# A nanobody against a Cupriavidus RNA-binding protein

The starting design is a 122-residue nanobody, numbered sequentially along its chain, that contacts an RNA-binding protein from Cupriavidus through all three CDR loops.

Target: MSRLMLTNVDPDATDDDIHAFLRKYGLPDSNILEHLEGDGSRPSVVLTYDDVDAETLHKFAERIHHMFWRGRELVADVMHDRFA

Starting design: QVQLVESGGGSAQPGGSLRLSCAVSGSIDNVLFLGWFRQAPGKQRELVARINVDSGRPNYADSVKGRFTISRDNGWNTVYLQSNSLKPEDSAVYYCNVDKLSGGYLYYDDYWGQGTQVTVSS

This is the structural model for those sequences.
């Protein structure tokens, strides 16, 4: 299980929009997609992949990181375990 | 298959400039990014700059922002890196790279040139 965090996501993008974008860049649909509201200024989503190791997910996070999508520059990070 | 040939490397003084070129041949179908990486001795290969083929938008490493400019011709036959205000820290072998979709999810094909040395005197 590995988790990808996307920050600065267009708040109007649907879950389907997010998955379609990620499929274009080689990621399958996540097993779970969670929205993190925070203060609303830079919305985040966390995508959980049950069967993808962190090393593989890092390659795809590097592909996505700093991409301009729907008027915003994305930040993509693989979430660390506390022992990483 | 994609084949990549770099040129334009060499020696420069601090503050100088070099223009790197990458000749791209073969099919560019499913290419996501064309760009430049570099590797200094004892360090891991790092991204310098790349262009998203779909959007045309460039992306730069923080260490080169404002100093380096990536560009390409209309046909994606040549990718350029204009490297200005060179520093000794920029000394490395520079590699042209293509990041290409493979046939399935979680698969990818990276293509690399053989590299061109850039050396900036201290």
């Amino acid at each position: 299980m590995s988790r990808l965090m996307l920050t600065n996501v267009d708040p109007d993008a649907t879950d389907d929009d997010i998955h379609a974008f990620l499929r274009k860049y080689g990621l399958p649909d996540s097993n779970i997609l969670e929205h993190l509201e925070g203060d609303g200024s830079r919305p985040s989503v966390v995508l959980t992949y049950d069967d993808v190791d962190a090393e593989t997910l890092h390659k795809f996070a590097e592909r996505i990181h700093h991409m301009f999508w729907r008027g915003r520059e994305l930040v993509a990070d693989v979430m660390h375990d506390r022992f990483a | 298959q994609v084949q990549l040939v770099e040129s334009g490397g060499g020696s420069a003084q601090p503050g100088g400039s070099l223009r790197l070129s990458c000749a791209v041949s073969g099919s560019i179908d499913n290419v996501l990014f064309l760009g430049w990486f570099r590797q200094a001795p004892g360090k891991q290969r790092e991204l310098v700059a790349r262009i998203n083929v779909d959007s045309g938008r460039p992306n730069y490493a923080d260490s080169v922002k404002g100093r380096f400019t990536i560009s390409r011709d209309n046909g994606w036959n040549t990718v350029y890196l204009q490297s200005n205000s060179l520093k000794p820290e920029d000394s490395a072998v520079y590699y042209c790279n293509v990041d290409k979709l493979s046939g399935g999810y979680l698969y990818y094909d990276d293509y690399w040139g053989q590299g061109t040395q850039v050396t900036v005197s201290s």

The binder's CDR1 rests on the target's Tyr25, Arg63 and Met67, while CDR2 reaches Lys24, Tyr25, Arg63 and Phe68. CDR3 covers the target's Gly26–Pro28 loop and forms salt bridges with Lys59 and Arg63. All structures and binding effects described here come from computation, not experiment. Each design is compared with the parent sequence, meaning the best one so far.

## 1. R57Y/Y105W

With R57Y/Y105W, predicted binding improves. In CDR2, Tyr57 lies against the target's Phe68, as arginine did. In CDR3, Trp105 covers the same target residues as tyrosine: Arg23, Gly26, Leu27 and Pro28. Aromatic pairing at Phe68 and a broader ring over the loop may both help, but their effects cannot be separated. Both mutations carry forward.

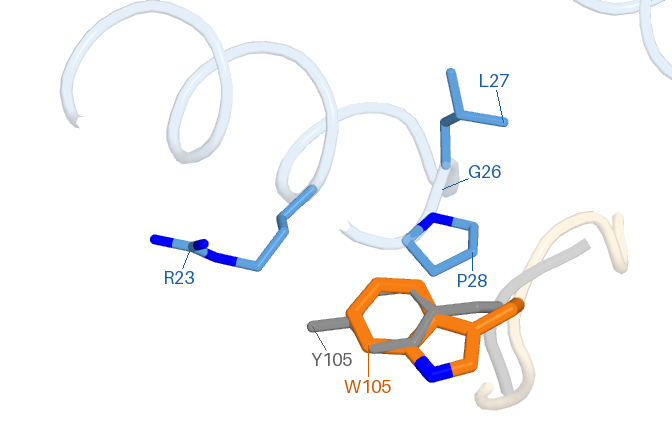
Y105W beside target Arg23, Gly26, Leu27 and Pro28, with the old side chain gray, the new one orange and target residues blue. Only one of the repeated predictions is pictured each time, with dashes for its possible hydrogen bonds; the description keeps to bonds found in a majority of the models.

## 2. L32A/N59D

The change is L32A/N59D, and the modelled hold on the target is much looser. CDR1's Ala32 still touches target Tyr25, with less side chain to offer. CDR2's Asp59 stays against target His66 but loses asparagine's hydrogen bond to its backbone, plausibly because aspartate lacks an amide donor. CDR3 gains some contacts, but its Leu106 leaves target Leu27 and Phe60, and its Tyr108 loses a hydrogen bond to the Tyr25 backbone.

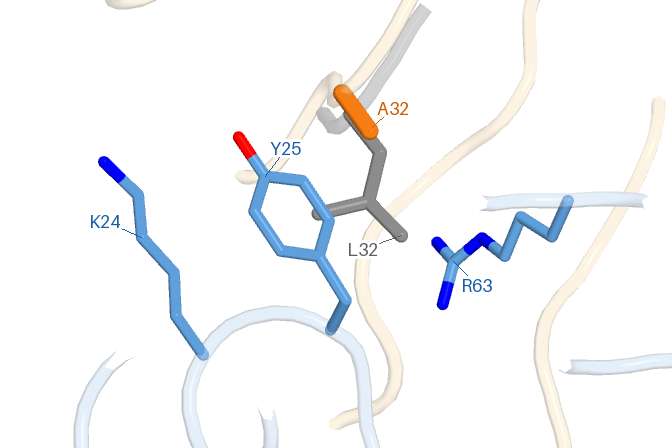
L32A with target Lys24, Tyr25 and Arg63.

## 3. D99E/W105Y

The D99E/W105Y mutant is expected to bind far less avidly than the parent sequence. CDR3's Glu99 keeps the salt bridge with target Arg63, and Tyr105 keeps tryptophan's partners. However, the binder's Arg50 and Asn59 lose their hydrogen bonds to the backbone of target Arg63 and His66. The longer acid or the smaller ring may alter how the binder sits.

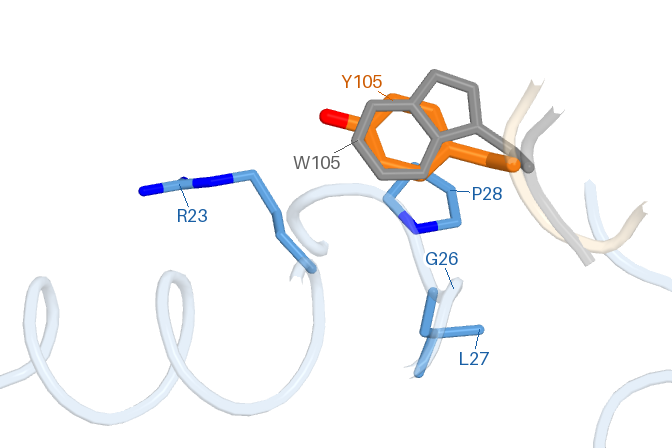
W105Y with target Arg23, Gly26, Leu27 and Pro28.

## 4. Y57N/L106I

Computed binding by Y57N/L106I trails far behind the parent sequence. The binder's Tyr57 lay on target Phe68. Its Leu106 made a backbone-to-backbone hydrogen bond with target Gly26 and nestled among Leu27, Pro28, Val52, Thr56 and Phe60. Neither replacement keeps a stable contact. This largely nonpolar pocket may depend on leucine's shape, since isoleucine is equally large but branches nearer the backbone. Losing the ring at 57 could also contribute.

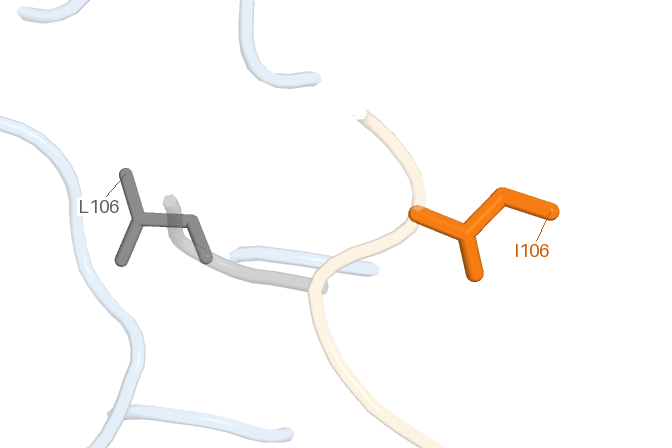
L106I, with the old binder overlaid on the new pose and no target residue near enough to draw.

## 5. D99F/L101R

The model says D99F/L101R strengthens the interface. In CDR3, Phe99 trades aspartate's salt bridge with target Arg63 for packing against it, and aromatic rings often pair well with arginine. Arg101 keeps leucine's contact with target Gly26 and adds a hydrogen bond to the Arg23 backbone, near a helix end where exposed carbonyls typically welcome a positive donor. The binder's Tyr108 also gains contact with Gly26. Both mutations join the parent sequence, with the credit undivided.

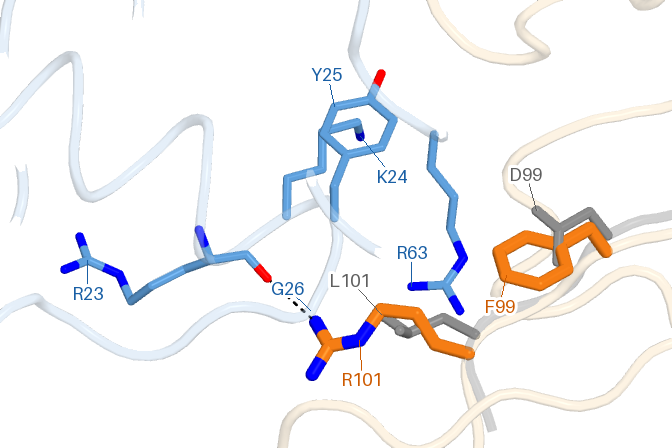
D99F/L101R with target Arg23, Lys24, Tyr25, Gly26 and Arg63.

## 6. R50Y/F99Y

With R50Y/F99Y, predicted binding suffers badly, and the binder adopts a different pose. Its Arg50 hydrogen-bonded to the backbone of target Arg63, and Phe99 leaned on that same residue. Tyr50 instead contacts target Phe83, including a hydrogen bond to its backbone, and Tyr99 meets Arg82 and Phe83. These contacts at the target's C-terminus appear to be poor substitutes.

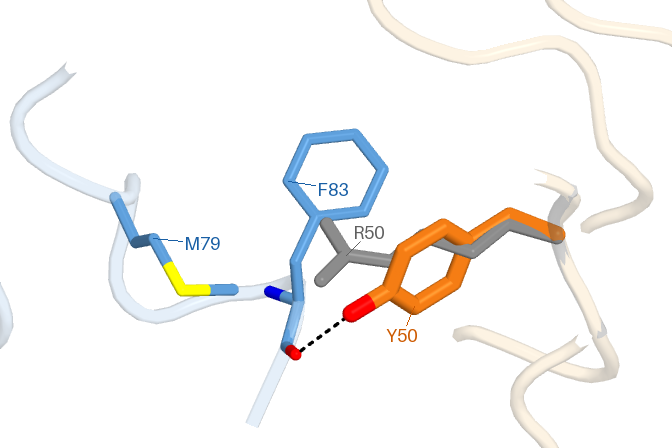
R50Y with target Met79 and Phe83, the old binder overlaid on the new pose.

## 7. F99W/R101H

F99W/R101H greatly loosens the modelled hold and leaves no reliable placement for the binder. Tryptophan may be too bulky where Phe99 met target Arg63, and histidine may be too short to reproduce Arg101's hydrogen bond to the target's Arg23 backbone.

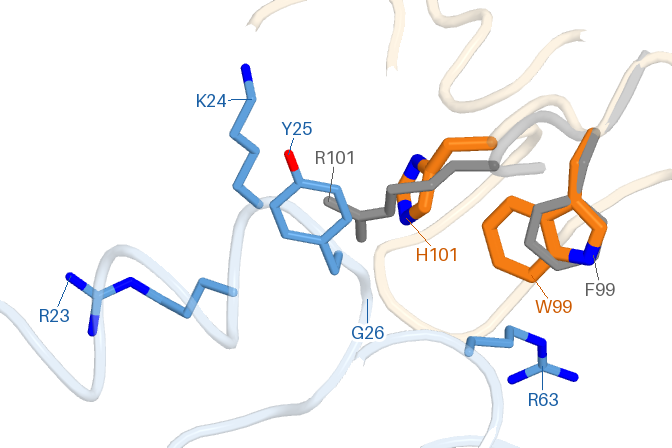
F99W/R101H overlaid on the parent's pose, with target Arg23, Lys24, Tyr25, Gly26 and Arg63.

## 8. D54E/Y57L

The D54E/Y57L mutant should, by prediction, bind far less avidly. In the parent's CDR2, Asp54 forms a salt bridge with target Lys24 and Tyr57 rests on Phe68. Glutamate preserves the charge and leucine offers a nonpolar surface, yet the modelled complex is uncertain, suggesting that length or shape matters at one or both sites.

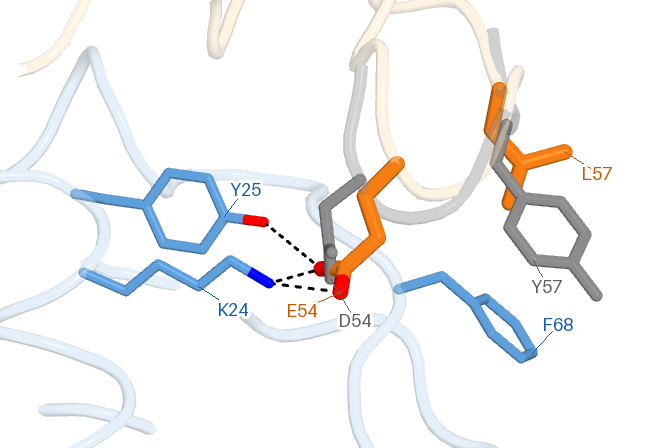
D54E/Y57L with target Lys24, Tyr25 and Phe68.

## 9. Y57R/F99L

Computed binding by Y57R/F99L falls far short of the parent sequence, and no dependable pose emerges. The mutations remove the binder's rings facing target Phe68 and Arg63. Arg57 was compatible with the starting pose, so leucine at 99, or the combination, may be what unsettles it.

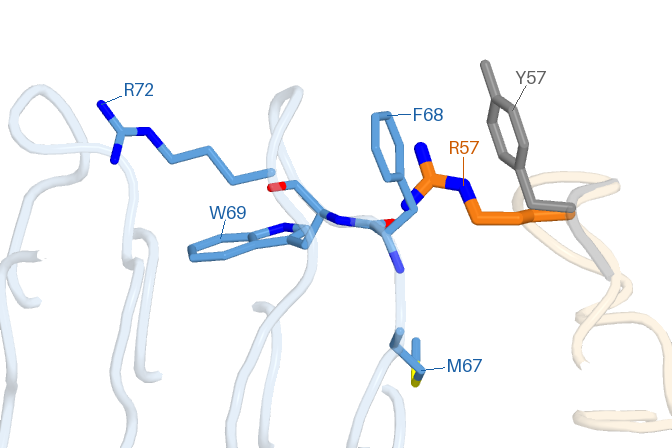
Y57R overlaid on the parent's pose, with target Met67, Phe68, Trp69 and Arg72.

## 10. R50Y/D54Q

The model says R50Y/D54Q severely weakens the interface, and it cannot place the binder with confidence. Glutamine lacks the charge that paired Asp54 with target Lys24, while tyrosine replaces the arginine that bonded to the Arg63 backbone. Both designs containing Tyr50 lose the original pose, which suggests a role for Arg50, although each carries another mutation.

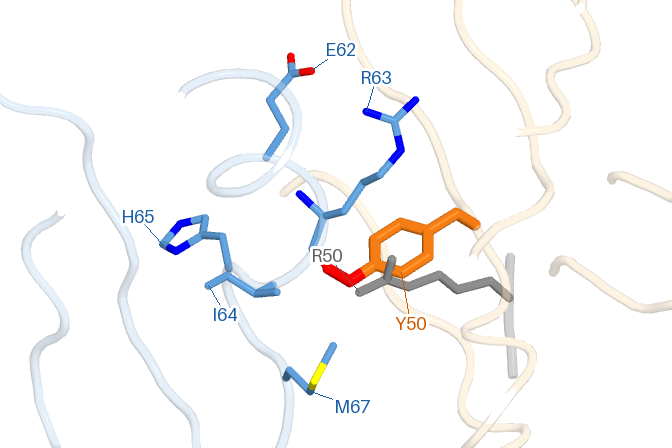
R50Y with target Glu62, Arg63, Ile64, His65 and Met67.

## 11. S55D/Y107I

With S55D/Y107I, predicted binding improves. Neither CDR2's Ser55 nor CDR3's Tyr107 had a persistent target contact. Asp55 only grazes target Phe68, and Ile107 still makes none, so their own contacts do not explain the gain. The effect may be indirect, since the binder's Tyr57 now also touches and hydrogen-bonds to target Glu73. Both mutations carry forward.

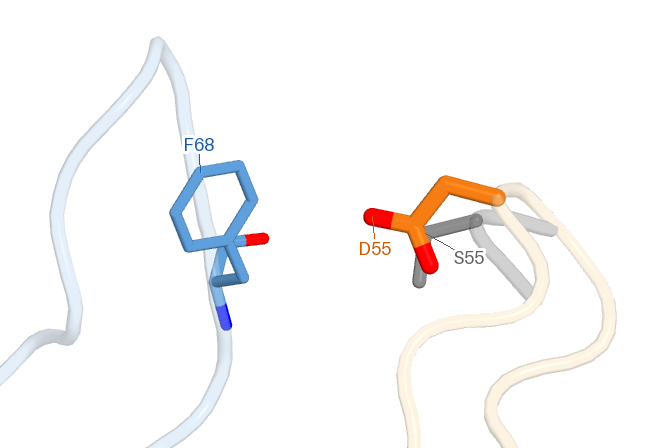
S55D with target Phe68.

## 12. N52L/L106Y

N52L/L106Y makes the modelled hold much looser, with no trustworthy pose. Leucine's side chain cannot replace the hydrogen bond from CDR2's Asn52 to target Tyr25. Tyrosine may also be too large for the pocket that Leu106 fills beside target Val52 and Phe60.

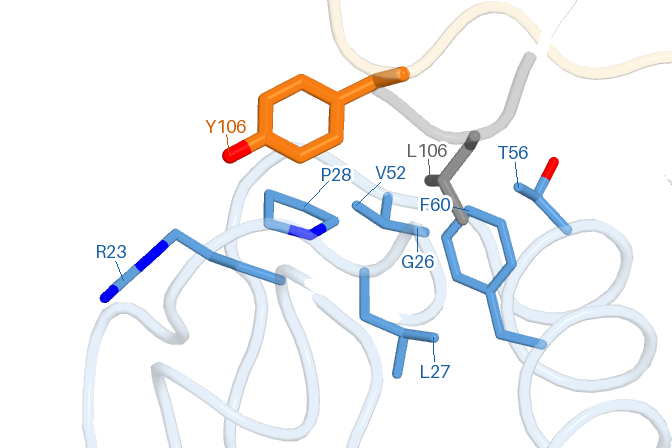
L106Y with target Arg23, Gly26, Leu27, Pro28, Val52, Thr56 and Phe60.

## 13. Y57P/L106N

The Y57P/L106N mutant is expected to bind far less avidly, and its position on the target is unresolved. Proline removes the ring and hydroxyl that served target Phe68 and Glu73, and it constrains the CDR2 backbone. Asn106 is close to leucine in size, but its polar amide probably suits the nonpolar pocket poorly.

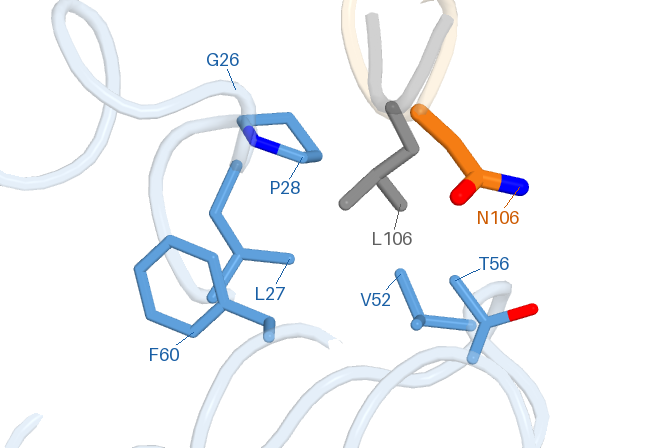
L106N with target Gly26, Leu27, Pro28, Val52, Thr56 and Phe60.

## 14. N52T/Y108E

Computed binding by N52T/Y108E lags far behind the parent sequence, and the pose shifts. The binder's Thr52 only brushes target Tyr25, losing asparagine's hydrogen bond. CDR3's Tyr108 bonded to the Tyr25 backbone and lay against Tyr25, Gly26 and Arg63, whereas Glu108 forms a salt bridge with target Lys59. The binder's framework residues Phe37 and Arg45 pick up target Glu62, but Tyr57 loses its bond to Glu73. The new contacts apparently do not repay the losses around Tyr25.

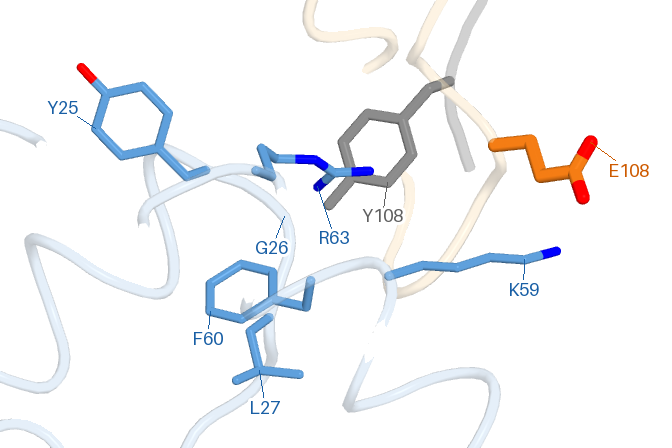
Y108E with target Tyr25, Gly26, Leu27, Lys59, Phe60 and Arg63.

## 15. N59H/W105V

The model says N59H/W105V greatly weakens the interface and offers no convincing complex. Histidine may not match the geometry of Asn59's hydrogen bond to the target's His66 backbone. Valine is probably too small to span target Arg23 and the Gly26–Pro28 loop as Trp105 does.

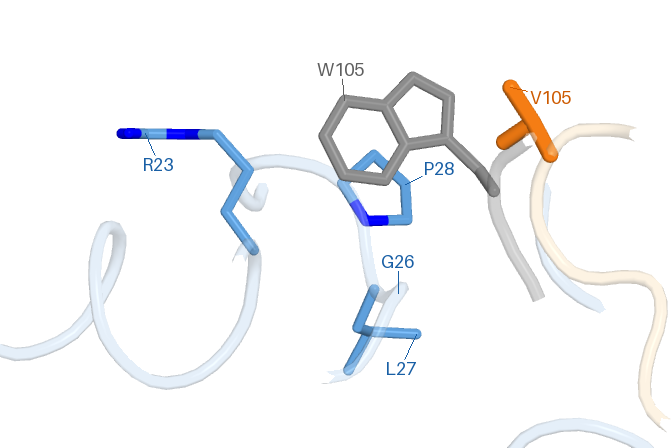
W105V with target Arg23, Gly26, Leu27 and Pro28.

## 16. F33L/D54E

With F33L/D54E, predicted binding drops sharply and the pose is uncertain. Leucine removes the CDR1 ring that lay against target Tyr25 and Met67. Glu54 again accompanies a large loss, hinting that target Lys24 suits the shorter acid, though this mutation is never tested alone.

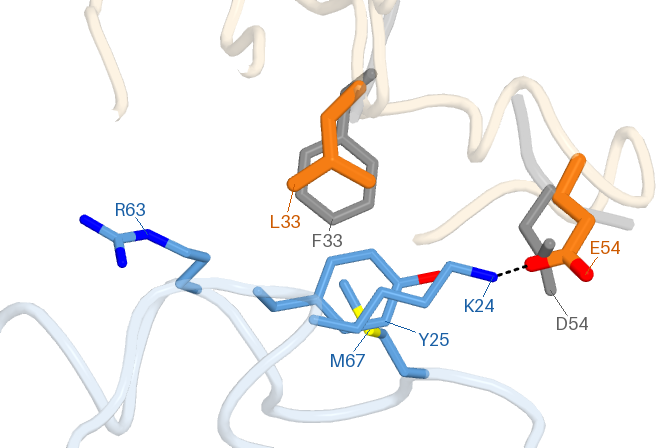
F33L/D54E with target Lys24, Tyr25, Arg63 and Met67.

## The best design and what the target favors

Design 11 is the best overall, carrying S55D/R57Y/D99F/L101R/Y105W/Y107I. It is predicted to bind far better than the starting design, and its interface is modelled with confidence.

Final design: QVQLVESGGGSAQPGGSLRLSCAVSGSIDNVLFLGWFRQAPGKQRELVARINVDDGYPNYADSVKGRFTISRDNGWNTVYLQSNSLKPEDSAVYYCNVFKRSGGWLIYDDYWGQGTQVTVSS

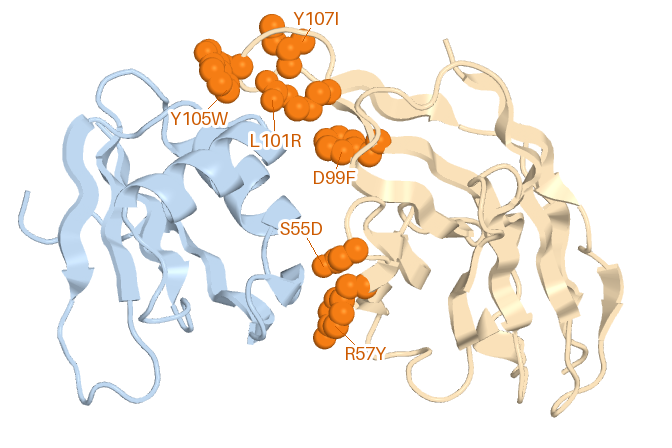
The final complex, with the target pale blue, the binder pale orange and side chains that differ from the start as orange spheres.

The predictions favor a binder that surrounds the target's Tyr25 and Arg63 and covers the Gly26–Pro28 loop. In CDR3, that means leucine at 106 for the nonpolar pocket, tryptophan at 105 over the loop, tyrosine at 108 beside Tyr25, and Phe99 against Arg63 together with Arg101 reaching the Arg23 backbone. CDR1 supplies nonpolar packing on Tyr25 through Leu32 and Phe33. CDR2 supplies hydrogen bonds through Arg50, Asn52 and Asn59, a short acid at 54 for Lys24, and tyrosine at 57 for Phe68 and Glu73. The peripheral Asp55/Ile107 pair is also favored, for unclear reasons.

The predictions argue against reshaping Leu106, shrinking the aromatic contacts, or giving up CDR2's hydrogen bonds, and even conservative swaps appear in designs with large losses. Because every mutation was tested in a pair, each preference for a single position remains an inference.